# Mutating an antibody Fv against a glycine cleavage H protein

The target was the probable glycine cleavage system H protein of Natronomonas pharaonis.

Target sequence: MSFDVPADRRYLESHEWAQPDDDVVRVGITDFAQDELGDIVFVELPSVGDRIEHEAEFGVIESIKAVSDLYAPVSGEVVAVNDDLEDAPELVNDDPFGDGWLLEVEADGDDYESLLTADEYEAQIA

Starting Fv, numbered sequentially along each chain: VH: QVQLVQSGAEVKKPGASVKVSCKAFGYTFTKSLIHWVRQAPGQGLEWVGWINPSNDLTNYAQKFQGRVTMTRDTSISTAYMELSRLRSDDTAVYYCARYEIKLHRSDIWGQGTMVTVSS VL: DIQMTQSPSSVSASVGDRVTIACRASESVKSYFNWYQQRPGKAPQLLIYAASKLGSGVPSRFSGSGSGTDFTLTINSLQPEDFATYYCQQVYLFRFTFGGGTKLEIK

All structures and binding effects described here came from computation rather than measurement.

## 1. VH S54K/I101Q and VL V91P

In the starting design, the first reference, VH S54 hydrogen-bonded to the backbone of target D87, VH I101 lay against target V41 and F42, and VL V91 made no lasting contact. Computed binding went down sharply, and the variant could not be placed reliably. Losing a hydrophobic contact or constraining CDR-L3 with proline may have contributed, but the mutations were not separated.

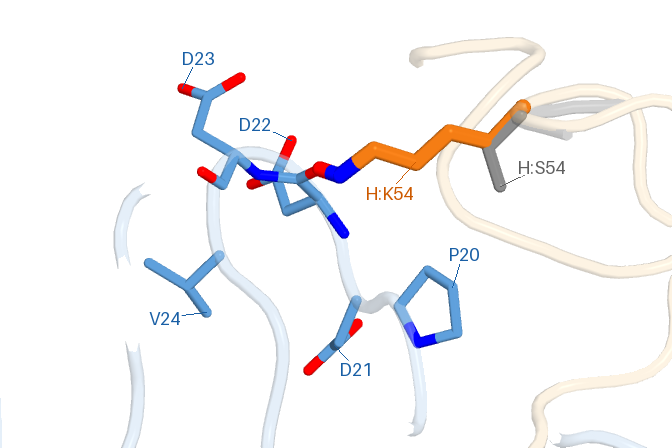
VH S54K near target P20 to V24, with the old binder overlaid on the new pose: old side chain gray, new one orange, target residues blue. The close-ups each come from a single predicted structure, whose polar contacts are dashed; some don't hold up in repeat predictions, and the text doesn't count them.

## 2. VH L57N and VL L93F

VH L57 in CDR-H2 touched target D39, while VL L93 in CDR-L3 rested on target K65 and A66. The variant underperformed badly in silico and was dropped. With no trustworthy pose, the contacts could not show whether the polar asparagine or the bulkier phenylalanine was responsible.

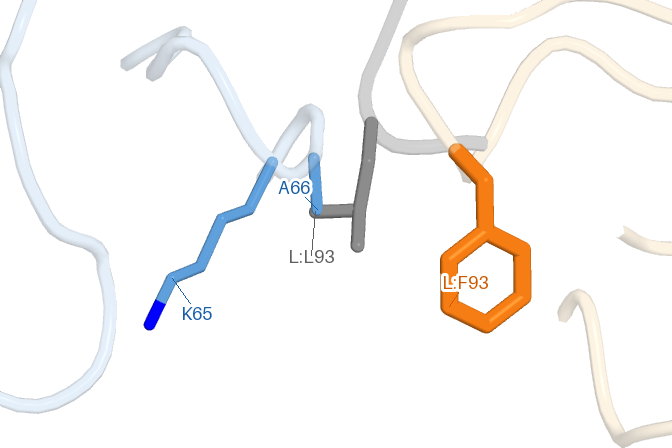
VL L93F beside target K65 and A66, with the old binder overlaid on the new pose.

## 3. VH S32A/Y99F and VL Y92F

Neither VH S32 nor VH Y99 touched the target consistently, and VL Y92 only grazed target V67. Removing a hydroxyl from each was predicted to strengthen binding slightly, and this variant became the reference. Contacts at all three positions were unchanged, leaving the small gain unexplained.

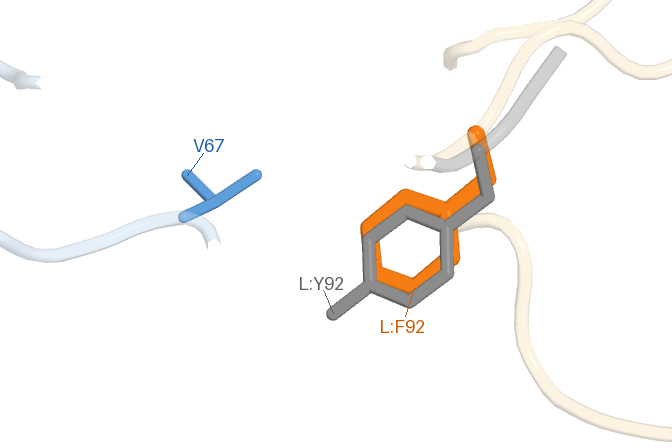
VL Y92F next to target V67.

## 4. VH N52K and VL R95Q

VH N52 in CDR-H2 and VL R95 in CDR-L3 both lacked a regular partner on the target. Computed binding went up substantially, and both mutations entered the reference.

VH K52 formed a salt bridge with E90 in a target helix, while VL Q95 remained unengaged. Elsewhere, VL F92 settled against target V67, and VH S54 lost its hydrogen bond to target D87. The new charge pair was the likeliest source of the gain, although neither mutation was tested alone.

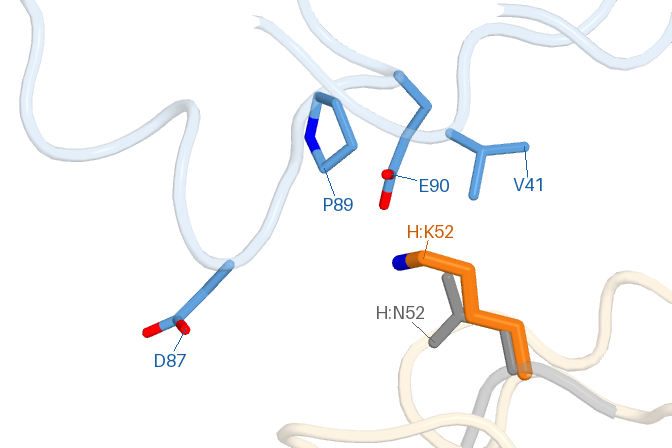
VH N52K among target V41, D87, P89 and E90.

## 5. VH K52Y and VL F92Y/Q95R

VH K52 held the bridge to target E90, VL F92 contacted target V67, and VL Q95 had no steady partner. This variant underperformed the reference in silico and was not kept.

VH Y52 leaned on target P89, VL Y92 only brushed target V67, and VH H104 lost contact with target F42, though the VH S54 hydrogen bond returned. A ring against proline probably could not replace the salt bridge, but the two VL reversions may also have mattered.

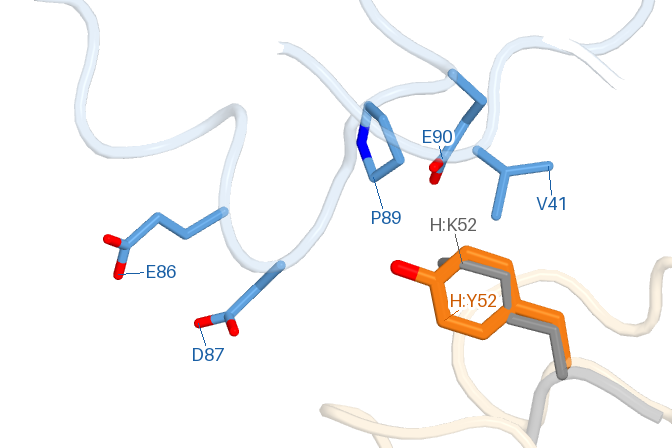
VH K52Y with target D87, P89 and E90 nearby.

## 6. VL L93K

VL L93 lay across target K65 and A66. Lysine outperformed it slightly in silico and was carried into the reference. The new side chain kept both contacts, and neighbouring VL F94 gained one with target F42. Lysine's long hydrocarbon stem can pack much as leucine does, and its charge may have suited this generally acidic target, although no new salt bridge appeared.

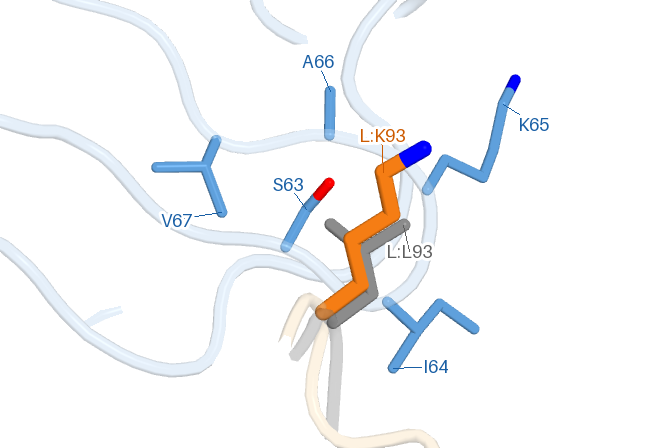
VL L93K alongside target S63 to V67.

## 7. VH W50N/L57H and VL F94I

VH W50 and VH L57 touched target loop residues I64 and D39, respectively, and VL F94 sat against target V41, F42 and E62. The combination was predicted to weaken binding greatly, so the reference stood.

The pose shifted. VH N50 and VL I94 hydrogen-bonded to the target backbone at I64 and K65, and VH H57 to target D39. VH K52 traded target E90 for D39, and VH K31 lost its salt bridge to target D87. The new polar contacts apparently could not compensate for two missing aromatic side chains and the lost hold on the helix.

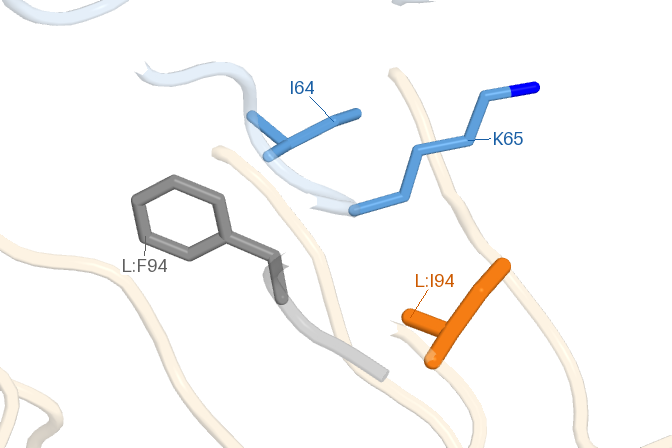
VL F94I near target I64 and K65, with the old binder overlaid on the new pose.

## 8. VH I101E and VL K30A/K93D

VH I101 covered target V41 and F42, VL K30 skimmed target V67, and VL K93 met target K65 and A66. Computed binding fell steeply, and no dependable pose emerged. Each mutation made the Fv more negative, which plausibly repelled the acidic target. Glutamate would also be costly to bury against a hydrophobic patch.

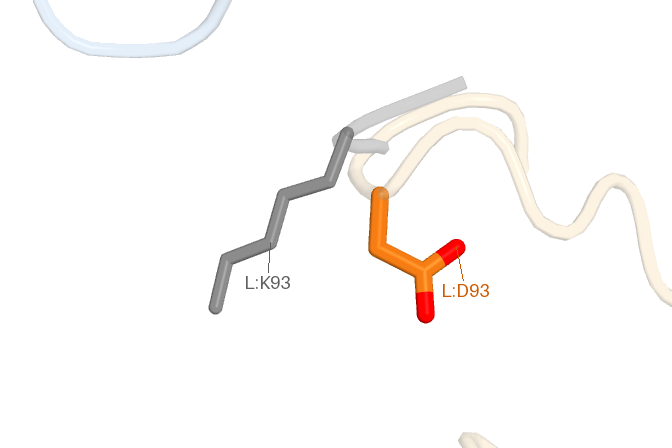
VL K93D, with the old binder overlaid on the new pose and no target residue close enough to draw.

## 9. VH K102Q

VH K102 in CDR-H3 rested against target F42. Glutamine was predicted to weaken binding, so lysine stayed. VH Q102 kept that contact and added a hydrogen bond to target E86, while VH N55 lost touch with target E90. These contacts did not clearly explain the decline, but a positive charge near acidic residues may have been worth more than a neutral hydrogen bond.

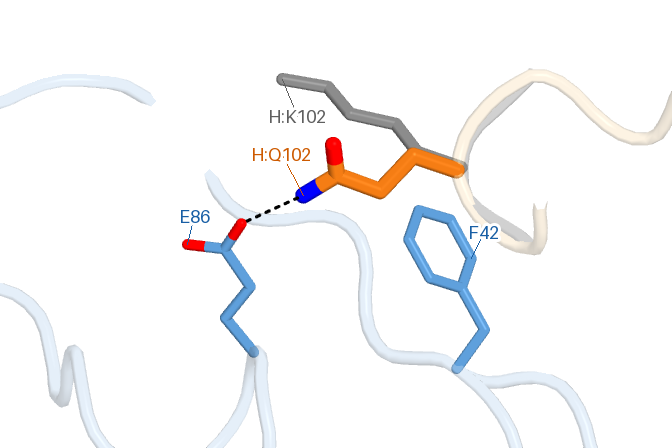
VH K102Q with target F42 and E86.

## 10. VH K52M/I101W

VH K52 paired with target E90, and VH I101 fitted against target V41 and F42. In silico, the variant underperformed by a wide margin, and its placement was uncertain. Methionine cannot form a salt bridge, and tryptophan may have been too large for the isoleucine site. Either could account for the loss.

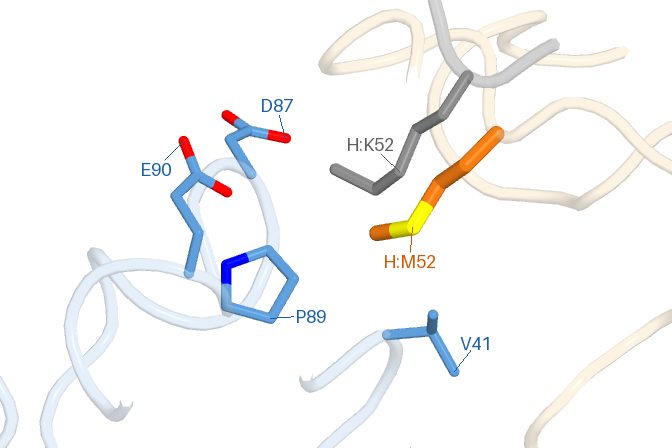
VH K52M near target V41, D87, P89 and E90.

## 11. VL Y32R/F94W

VL Y32 in CDR-L1 hydrogen-bonded to target E62 and touched target V67, while VL F94 contacted target V41, F42 and E62. Computed binding went down, leaving the reference unchanged.

VL R32 formed salt bridges with target E44 and E62, and VL W94 kept the old contacts while hydrogen-bonding to target E62. Among other rearrangements, VH H104 lost its own bond to target E62, VH K102 left target F42, and VL K93 left target K65. Crowding new partners around one glutamate may have displaced useful interactions.

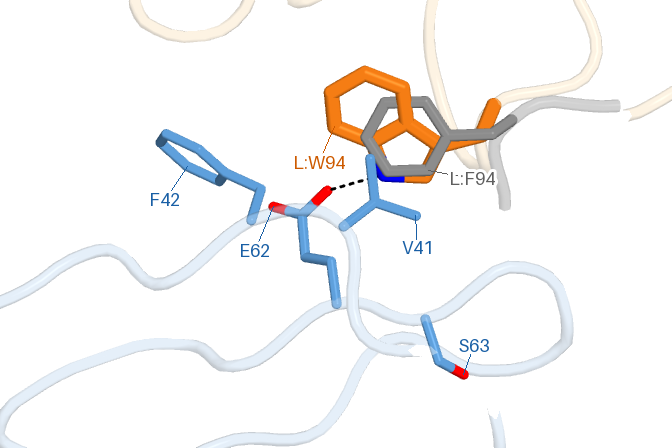
VL F94W facing target V41, F42, E62 and S63.

## 12. VH K52F and VL F94I

VH K52 supplied the charge opposite target E90, and the VL F94 ring spanned target V41, F42 and E62. The prediction was for much weaker binding, with no well-defined pose. Both the lost charge and the smaller, branched isoleucine were plausible causes, in line with variants 5, 7 and 10.

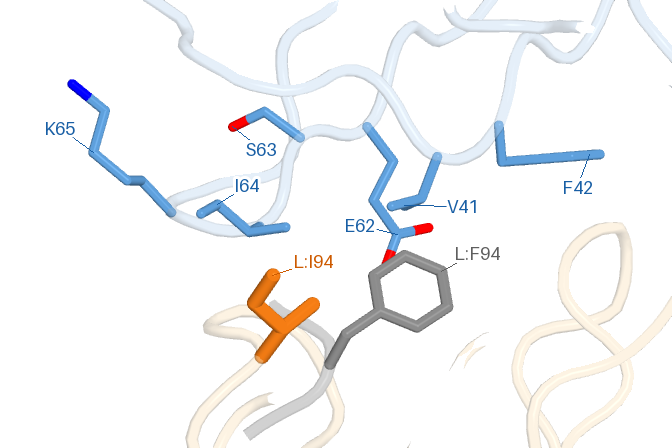
VL F94I with target V41, F42 and E62 to K65.

## 13. VL F92L

VL F92 lay against V67 on a target strand. This single mutation sent computed binding far down. The complex could not be modelled with confidence, so the cause remained uncertain. Because leucine is also hydrophobic and tyrosine had been tolerated, the aromatic ring probably mattered, perhaps by supporting the shape of CDR-L3.

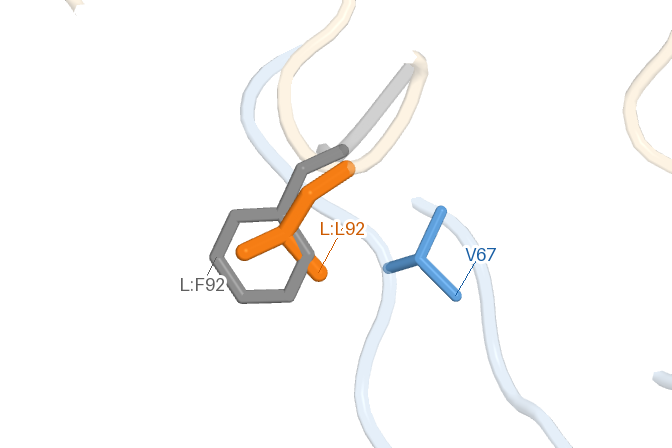
VL F92L beside target V67, with the old binder overlaid on the new pose.

## 14. VH W50L/K102Y and VL F92Y

VH W50, VH K102 and VL F92 touched target I64, F42 and V67, respectively. The variant greatly underperformed the reference in silico.

Each replacement kept its partner, VH Y102 also reached target E86, and VL Y92 hydrogen-bonded to target D69. However, the Fv moved, breaking the salt bridges from VH K31 and VH K52 to the target helix. Variant 7 had also replaced VH W50 and shifted, suggesting, without proving, that this tryptophan helped set the orientation.

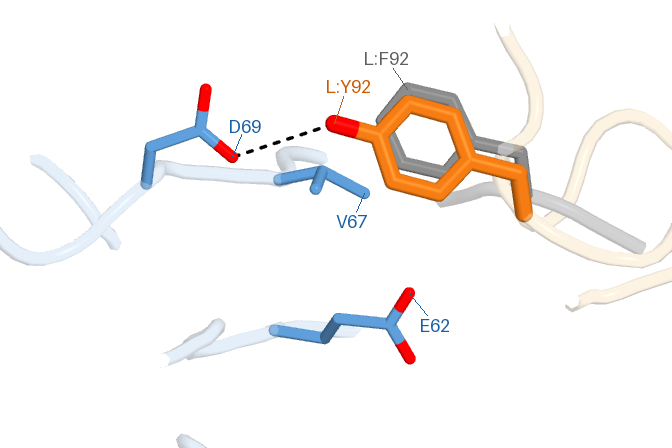
VL F92Y near target E62, V67 and D69, with the old binder overlaid on the new pose.

## 15. VL K93L/F94W

VL K93 contacted target K65 and A66, and VL F94 contacted target V41, F42 and E62. The pair was predicted to weaken binding and was set aside.

VL L93 kept only target A66. VL W94 hydrogen-bonded to target E62 but lost target F42, and VL Y32 left target V67, although VH gained some packing. Undoing VL L93K may explain part of the decline, but together with variant 11 the result suggested that tryptophan fitted less well than phenylalanine.

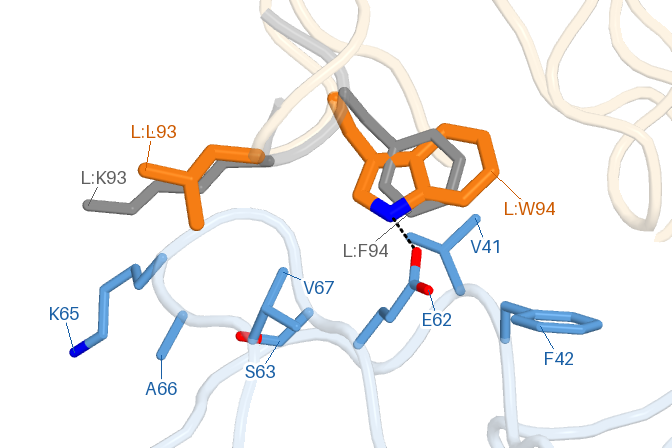
VL K93L/F94W with target V41, F42, E62, K65 and A66.

## The final design and what the target wants

Variant 6 was the best overall, carrying VH S32A/N52K/Y99F and VL Y92F/L93K/R95Q. It far outperformed the starting design in silico, and its interface was predicted with confidence.

Final Fv: VH: QVQLVQSGAEVKKPGASVKVSCKAFGYTFTKALIHWVRQAPGQGLEWVGWIKPSNDLTNYAQKFQGRVTMTRDTSISTAYMELSRLRSDDTAVYYCARFEIKLHRSDIWGQGTMVTVSS VL: DIQMTQSPSSVSASVGDRVTIACRASESVKSYFNWYQQRPGKAPQLLIYAASKLGSGVPSRFSGSGSGTDFTLTINSLQPEDFATYYCQQVFKFQFTFGGGTKLEIK

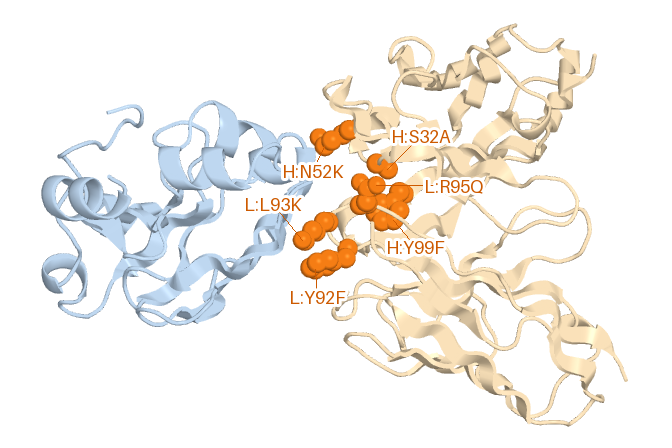
The whole final complex, with the target pale blue, the binder pale orange and side chains that differ from the start as orange spheres.

The predictions favored hydrophobic contact with the target's strands: VH I101 and VL F94 on target V41 and F42, and an aromatic ring at VL 92 on target V67. VH W50 and VH L57 covered the target loops at I64 and D39, while VH H104 and VL Y32 supplied hydrogen bonds to target E62.

Around these contacts, the predictions favored lysine. VH K31 and VH K52 paired with target D87 and E90, and single mutations supported VH K102 and, more modestly, VL K93.

The models argued against leucine at VL 92 and, less directly because the mutations came in groups, against adding negative charge, making VH I101 polar or bulky, shrinking VH W50 or resizing VL F94. Extra hydrogen bonds and salt bridges did not raise computed binding when they came at the expense of the contacts with target F42 or E90.